# Fitting a nanobody to a dinitrogenase cofactor biosynthesis domain

An aspartate, the second of an adjacent pair, sat where a loop of the target ran into a strand. It placed negative charge beside a spread of leucine, isoleucine and valine side chains that reached to a nearby helix. The target was a dinitrogenase iron-molybdenum cofactor biosynthesis domain-containing protein from Nitrososphaerota, and the binder was a 124-residue nanobody.

Target sequence: MKDEILIDYVRIAVASDGKKGLEDVVSHVFGRAKTFTIIEIEDDHVKEVKVIENPGIKYRYGCGPIAVKTLVDLGVNVVIASEFGPSVSTILEQHGIKRHKSRSGLKIKDALKEFLTSSST

Starting nanobody: QVQLQESGGGLVQAGGSLRLSCTVSGRNISNKIFGWFRQAAGKGREFVAAMHWSKGRTYHTDSVKGRFTISKDSAKNTMYLQMNSLKPEDTAVYYCAHVIFIPNTPDLAIALNWGQGTQVTVSS

The two are predicted to dock like this:
Amino acid sequence: MKDEILIDYVRIAVASDGKKGLEDVVSHVFGRAKTFTIIEIEDDHVKEVKVIENPGIKYRYGCGPIAVKTLVDLGVNVVIASEFGPSVSTILEQHGIKRHKSRSGLKIKDALKEFLTSSST
Amino acid sequence: QVQLQESGGGLVQAGGSLRLSCTVSGRNISNKIFGWFRQAAGKGREFVAAMHWSKGRTYHTDSVKGRFTISKDSAKNTMYLQMNSLKPEDTAVYYCAHVIFIPNTPDLAIALNWGQGTQVTVSS
Repeated sequence: MKDEILIDYVRIAVASDGKKGLEDVVSHVFGRAKTFTIIEIEDDHVKEVKVIENPGIKYRYGCGPIAVKTLVDLGVNVVIASEFGPSVSTILEQHGIKRHKSRSGLKIKDALKEFLTSSST
Repeated sequence: QVQLQESGGGLVQAGGSLRLSCTVSGRNISNKIFGWFRQAAGKGREFVAAMHWSKGRTYHTDSVKGRFTISKDSAKNTMYLQMNSLKPEDTAVYYCAHVIFIPNTPDLAIALNWGQGTQVTVSS
């Protein structure tokens, strides 16, 4: 069941660097992204778009695992980022969180469209 | 996963009416939003209208509000677009789609998949 994301509900985190929501862009990095843009979709509606600061950015080392723990605690099902390090990838996989690789600088609404169209066909 | 097939396009005089049909099939259609987009020659696809299948809530772009009505027949798994008071600028290929709707920003409806399209031509 966990390896199939239900179309009726998903919580998606996008690595970002600003607070513009869907008009923001995908960050160059996951672990040192300044923010995560959290998108909750239920019944084909975007119910919420909120931006959180990445607590991992406060640390010189281990920012990736701290960022992942934050997203796990938020109930995130999918992470969109330009790339994922090996330790981040392992932790996300252990928690059943799907990774979607996108391009840095792409608008978040476009990265979201790419993910949703690739997963719904 | 969701399959969509449009029909009902054609040629109509300005001021006339036309009803488009979209047959939908797939899993969990009752919780899904379906809609219509259109693409005029040389332009991008633009959102026209959408409806939540089970809840019946509808959404229309401003340029068609009051002229176009979206509806369904649940027994036939068919969505309709009733187009009244047609204008030449309504000429386009019309597509039905499974959409993700973003409240308060209807121009940001995200189409997940599309039908094949049906041509509507409105002559003056």

That aspartate was target D44. Numbering runs sequentially along each chain and follows no antibody convention. Structures and outcomes were computed rather than measured, with each change judged from a predicted interface. Every variant was built on the best design so far and compared with it.

## CDR1 and the base of CDR3

The starting nanobody had no reliable placement on the target, so the residues replaced in N31P+K32R+H98Y had no assignable contacts. Predicted affinity was lower. The variant also lacked a dependable pose, leaving no structural explanation.

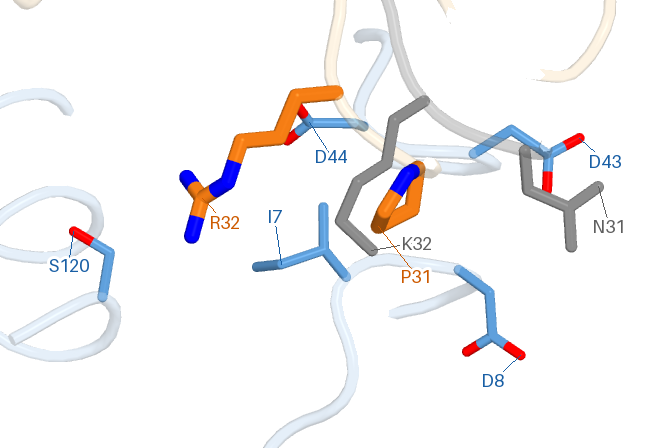
Binder changes K32R and N31P near target I7, D8, D43 and D44, with old side chains gray, new ones orange and target residues blue. Throughout, dashed lines are the polar contacts of just the one model drawn; the text follows the consensus of the predictions, so the two can differ.

H98F replaced the same CDR3 histidine, still without known partners, with a nonpolar ring. The change was predicted to be harmful. The pose remained uncertain, and the starting design stayed in place.

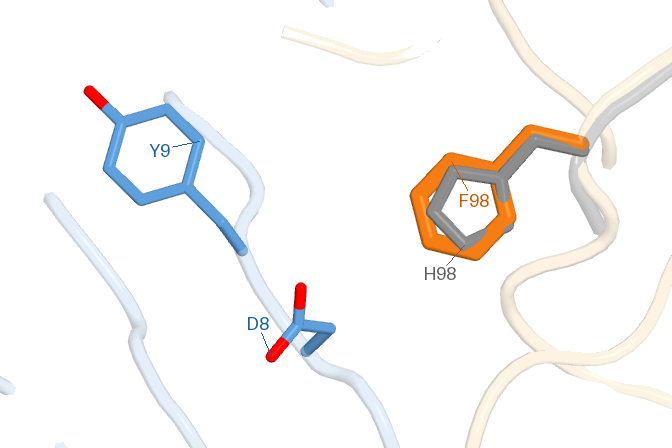
H98F near target D8 and Y9, with the old binder laid onto the new pose.

N31R exchanged a CDR1 asparagine, likewise without assignable contacts, for a long, positive side chain. The modelled interface improved, and the change was carried forward. Binder R31 lay against target D8 and formed salt bridges with D8 and D43. Reaching both carboxylates probably helped fix the nanobody's orientation.

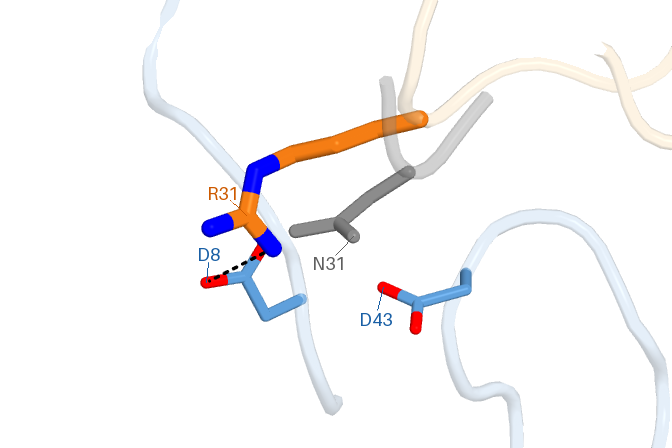
N31R with target D8 and D43.

## The acidic loop, strand and helix

K55N+H98Y+L112Y altered three contacting residues. Binder K55 had formed a salt bridge with target D43, binder H98 had hydrogen-bonded to target D44, and binder L112 had rested on target L116 and T117. Predicted affinity was far lower. No trustworthy pose remained. Lost charge pairing or crowding by the tyrosines could have contributed, but their effects could not be separated.

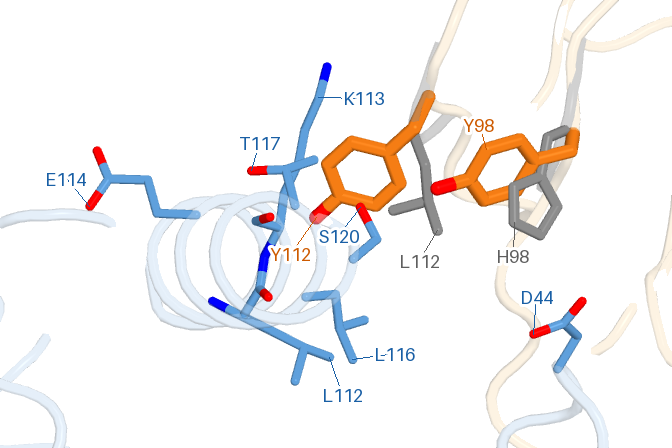
L112Y and H98Y near target D44, L116 and T117, with the variant laid onto the earlier design's pose.

N28F+I102F+P103Y introduced three aromatic rings. Binder N28 had no regular partner, while I102 touched target L22 and V46, and binder P103 touched target H45. The modelled interface deteriorated sharply. The placement became uncertain, perhaps because the rings were too bulky or because the proline had been shaping CDR3.

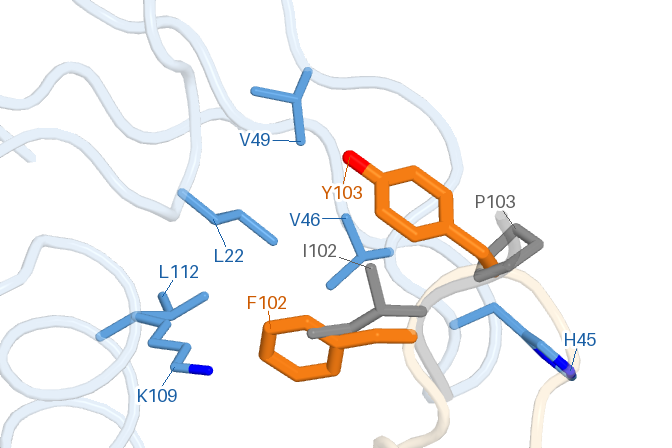
I102F and P103Y with target L22, H45, V46 and V49.

F101V+L108F shrank one CDR3 side chain and enlarged another. Binder F101 had leaned on target H45 and made backbone-to-backbone hydrogen bonds with target D44 and V46, whereas binder L108 had no lasting contact. The pair was expected to enhance affinity and was kept. V101 preserved the same interactions, which suggested that this backbone pairing needed no aromatic ring. F108 found no steady partner in this model, so the contacts did not explain the gain.

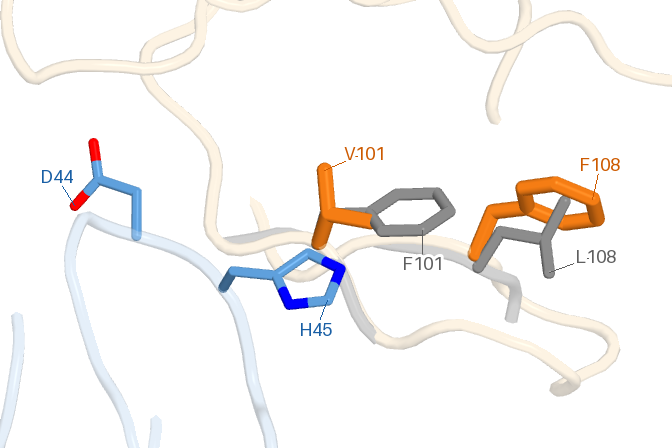
F101V and L108F with target D44 and H45.

## CDR3 and the hydrophobic patch

I102Y put tyrosine in place of the isoleucine lying against target L22 and V46. Predicted affinity fell. The nanobody could no longer be placed reliably, suggesting that this version of the binder accommodated the larger ring poorly.

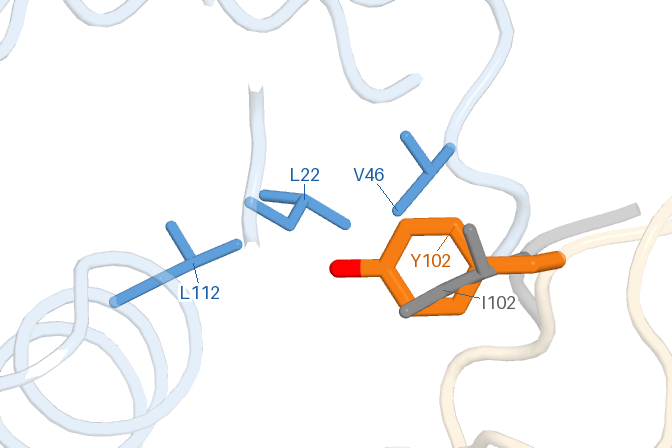
I102Y with target L22, V46 and L112.

I102Y+I110V repeated that change and also shortened binder I110, which had touched target L112 and K113 on the helix. The combination was predicted to be very harmful. Again there was no dependable pose, possibly because two hydrophobic contacts had been disturbed at once.

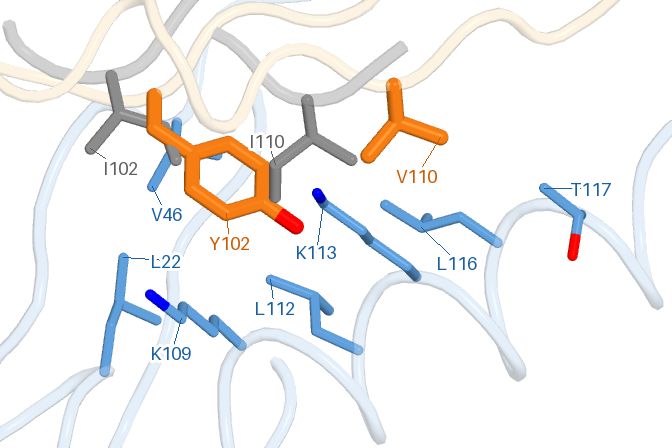
I102Y and I110V with target L22, V46, L112 and K113.

## CDR1 and CDR2 near the acidic residues

F34I replaced a CDR1 phenylalanine that made no consistent contact with the target. It was predicted to be harmless, but offered no gain and was not kept. The isoleucine did not engage the target either.

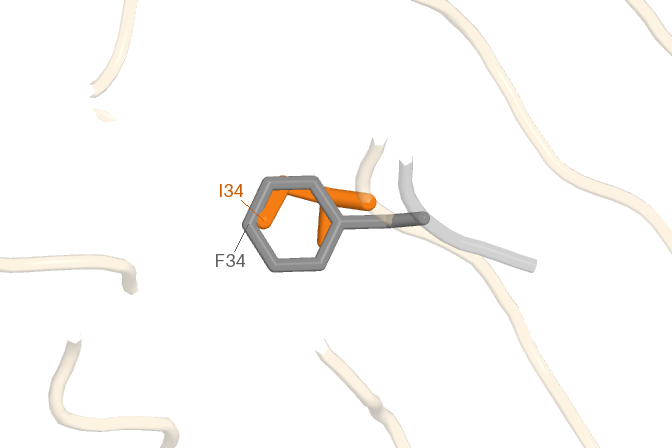
F34I, with no target residue close enough to draw.

K32R+S54A changed a lysine that only grazed target D44 and a CDR2 serine with no stable partner. Predicted affinity was higher, and this became the best design so far. Binder R32 now lay against target I7 and binder A54 remained unengaged, while a backbone hydrogen bond between binder Q1 and target S120 disappeared. Arginine's broad, flat end may have offered better packing, although neither change was tested alone.

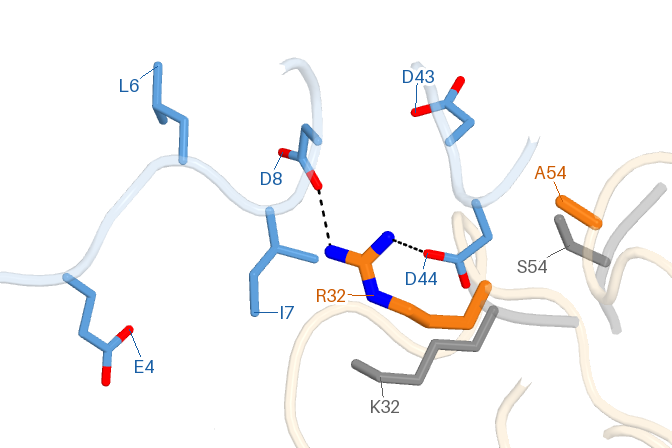
K32R and S54A with target I7, D8, D43 and D44.

## Between strand and helix

I102Y+I110V was then made in this new background, where binder I102 still met target L22 and V46, and binder I110 met target L112 and K113. The modelled interface deteriorated. This time the pose was interpretable: Y102 touched target L22, V46 and L112, V110 kept only target K113, and binder N28 gained a hydrogen bond to target D8. These exchanges gave no clear reason for the decline.

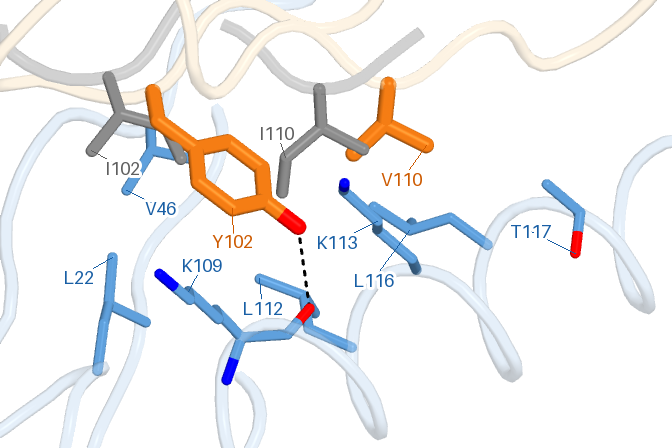
I102Y and I110V among target L22, V46, K109, L112 and K113.

I33V+I102Y+T105D gave the tyrosine different companions. Binder I33 had contacted target D44 through packing and a backbone hydrogen bond, I102 had touched target L22 and V46, and binder T105 had no regular partner. The set was predicted to be helpful, and all three changes were retained.

V33 kept the hold on target D44, Y102 reached target V49 as well as L22 and V46, and D105 made no steady contact. Elsewhere, binder H52 settled against target H45 and binder F108 against target L22. The loops may have shifted in a way that suited the ring, though no single change could take the credit.

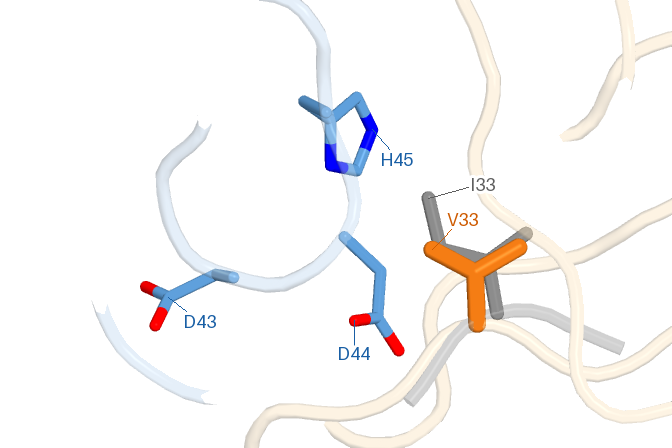
I33V with target D43, D44 and H45.

I110V, on its own, trimmed a methyl group from the residue touching target L112 and K113. Predicted affinity rose, and the change was adopted. V110 touched only target K113, while binder F108 gained a backbone hydrogen bond to that lysine, perhaps because the loop could sit closer to the helix. The design now carried the same Y102 and V110 pair that had twice been rejected. Only I33V+T105D separated it from the more recent of those variants, so the pair's value appeared to depend on one or both of these changes.

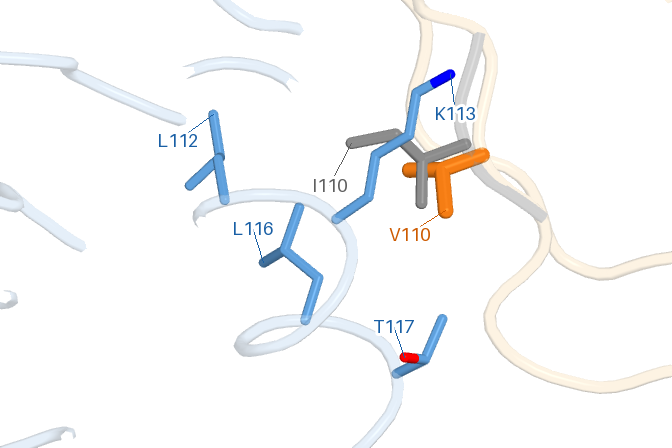
I110V with target L112, K113, L116 and T117.

## The rim of the interface

I29L+S30N+R57T changed three CDR1 and CDR2 residues that lacked persistent target contacts. Predicted affinity was about the same, and the variant was set aside. The replacements also found no partners, consistent with positions outside the working interface.

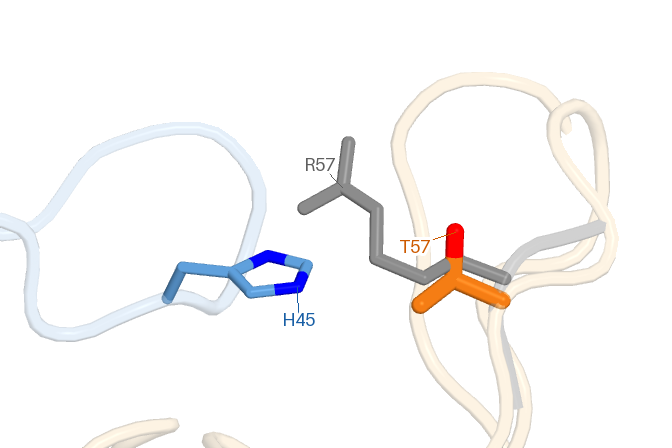
R57T near target H45.

R57T+N104G combined the same CDR2 change with one at a similarly unengaged CDR3 asparagine. The modelled interface was rated much as before, so neither was kept. The new residues made no steady contacts, and the backbone hydrogen bond from binder F108 to target K113 vanished without evident cost.

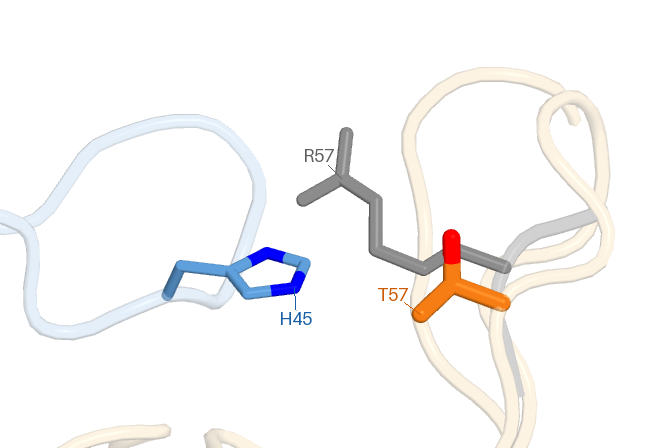
R57T, from R57T+N104G, near target H45.

S30N+N104G+A111P altered two unengaged residues and binder A111, which just brushed target T117. The combination was predicted to be neutral and was not adopted. P111 brushed the same threonine, and the other two stayed unengaged. Binder F108 again lost its bond to target K113, which cautioned against crediting that bond alone for the earlier gain from I110V.

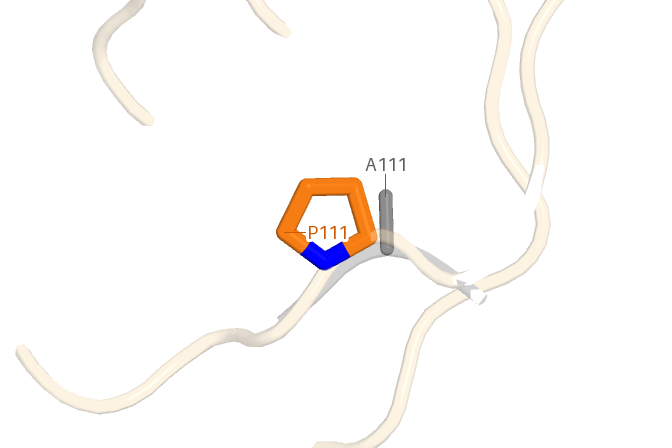
A111P, with no target residue near enough to show.

## Nonpolar side chains in CDR3 and CDR1

I100N put a polar amide where an isoleucine had nestled against target I41, D44 and L116. It was expected to reduce affinity greatly. No reliable pose survived. Because the two side chains are similar in size, the likely cause was the loss of hydrophobic packing between the target's strand and helix.

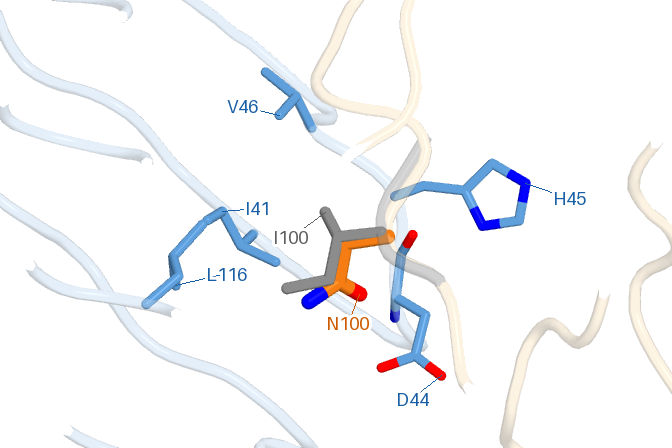
I100N near target I41, D44 and L116, with the variant laid onto the earlier design's pose.

F34I was tried again, with the phenylalanine still lacking a regular target partner. Predicted affinity hardly moved, and F34 stayed. As before, the isoleucine made no lasting contact, which probably explained the indifference.

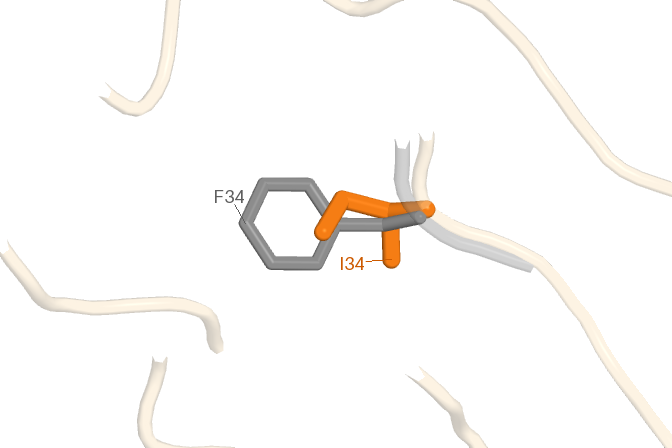
F34I, with no target residue within drawing range.

## The whole interface

The best design overall carried N31R+K32R+I33V+S54A+F101V+I102Y+T105D+L108F+I110V. Its predicted affinity was far higher than that of the starting nanobody, and its interface was modelled with confidence.

Final nanobody: QVQLQESGGGLVQAGGSLRLSCTVSGRNISRRVFGWFRQAAGKGREFVAAMHWAKGRTYHTDSVKGRFTISKDSAKNTMYLQMNSLKPEDTAVYYCAHVIVYPNDPDFAVALNWGQGTQVTVSS

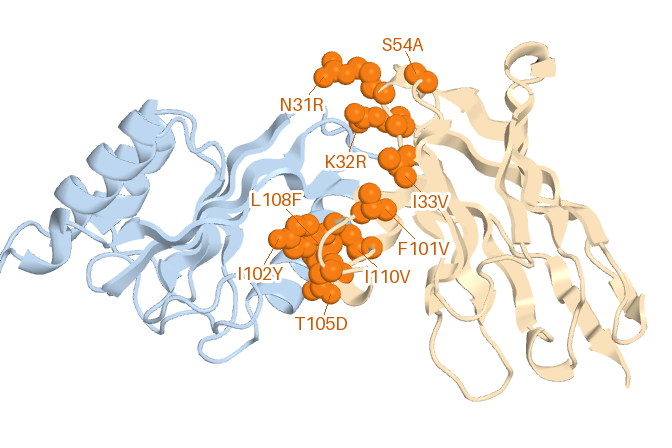
The whole final complex, with the target pale blue, the binder pale orange and side chains that differ from the start shown as orange spheres.

The predictions favored positive charge facing the target's acidic loops. In the final model, binder R31 formed salt bridges with target D8 and D43, and binder R32 with target D8 and D44. That last aspartate was a hub, also hydrogen-bonding with binder V33, H98 and V101. Valine sufficed at binder position 101, where the backbone paired with the target's, and binder H52, Y59 and P103 surrounded target H45.

Beside this polar cluster, the predictions favored hydrophobic CDR3 side chains: I100 against target I41 and L116, F108 between target V46 and the helix, and binder V110 and L112 along that helix. Tyrosine at binder position 102 covered target L22, V46 and V49, but both it and V110 were favored only in designs carrying I33V+T105D.

The clearest thing to avoid was a polar replacement such as asparagine at binder position 100. The predictions also disfavored introducing several aromatic rings at established contacts at once, while the changes tried at binder positions 29, 30, 34, 57, 104 and 111 offered no expected gain.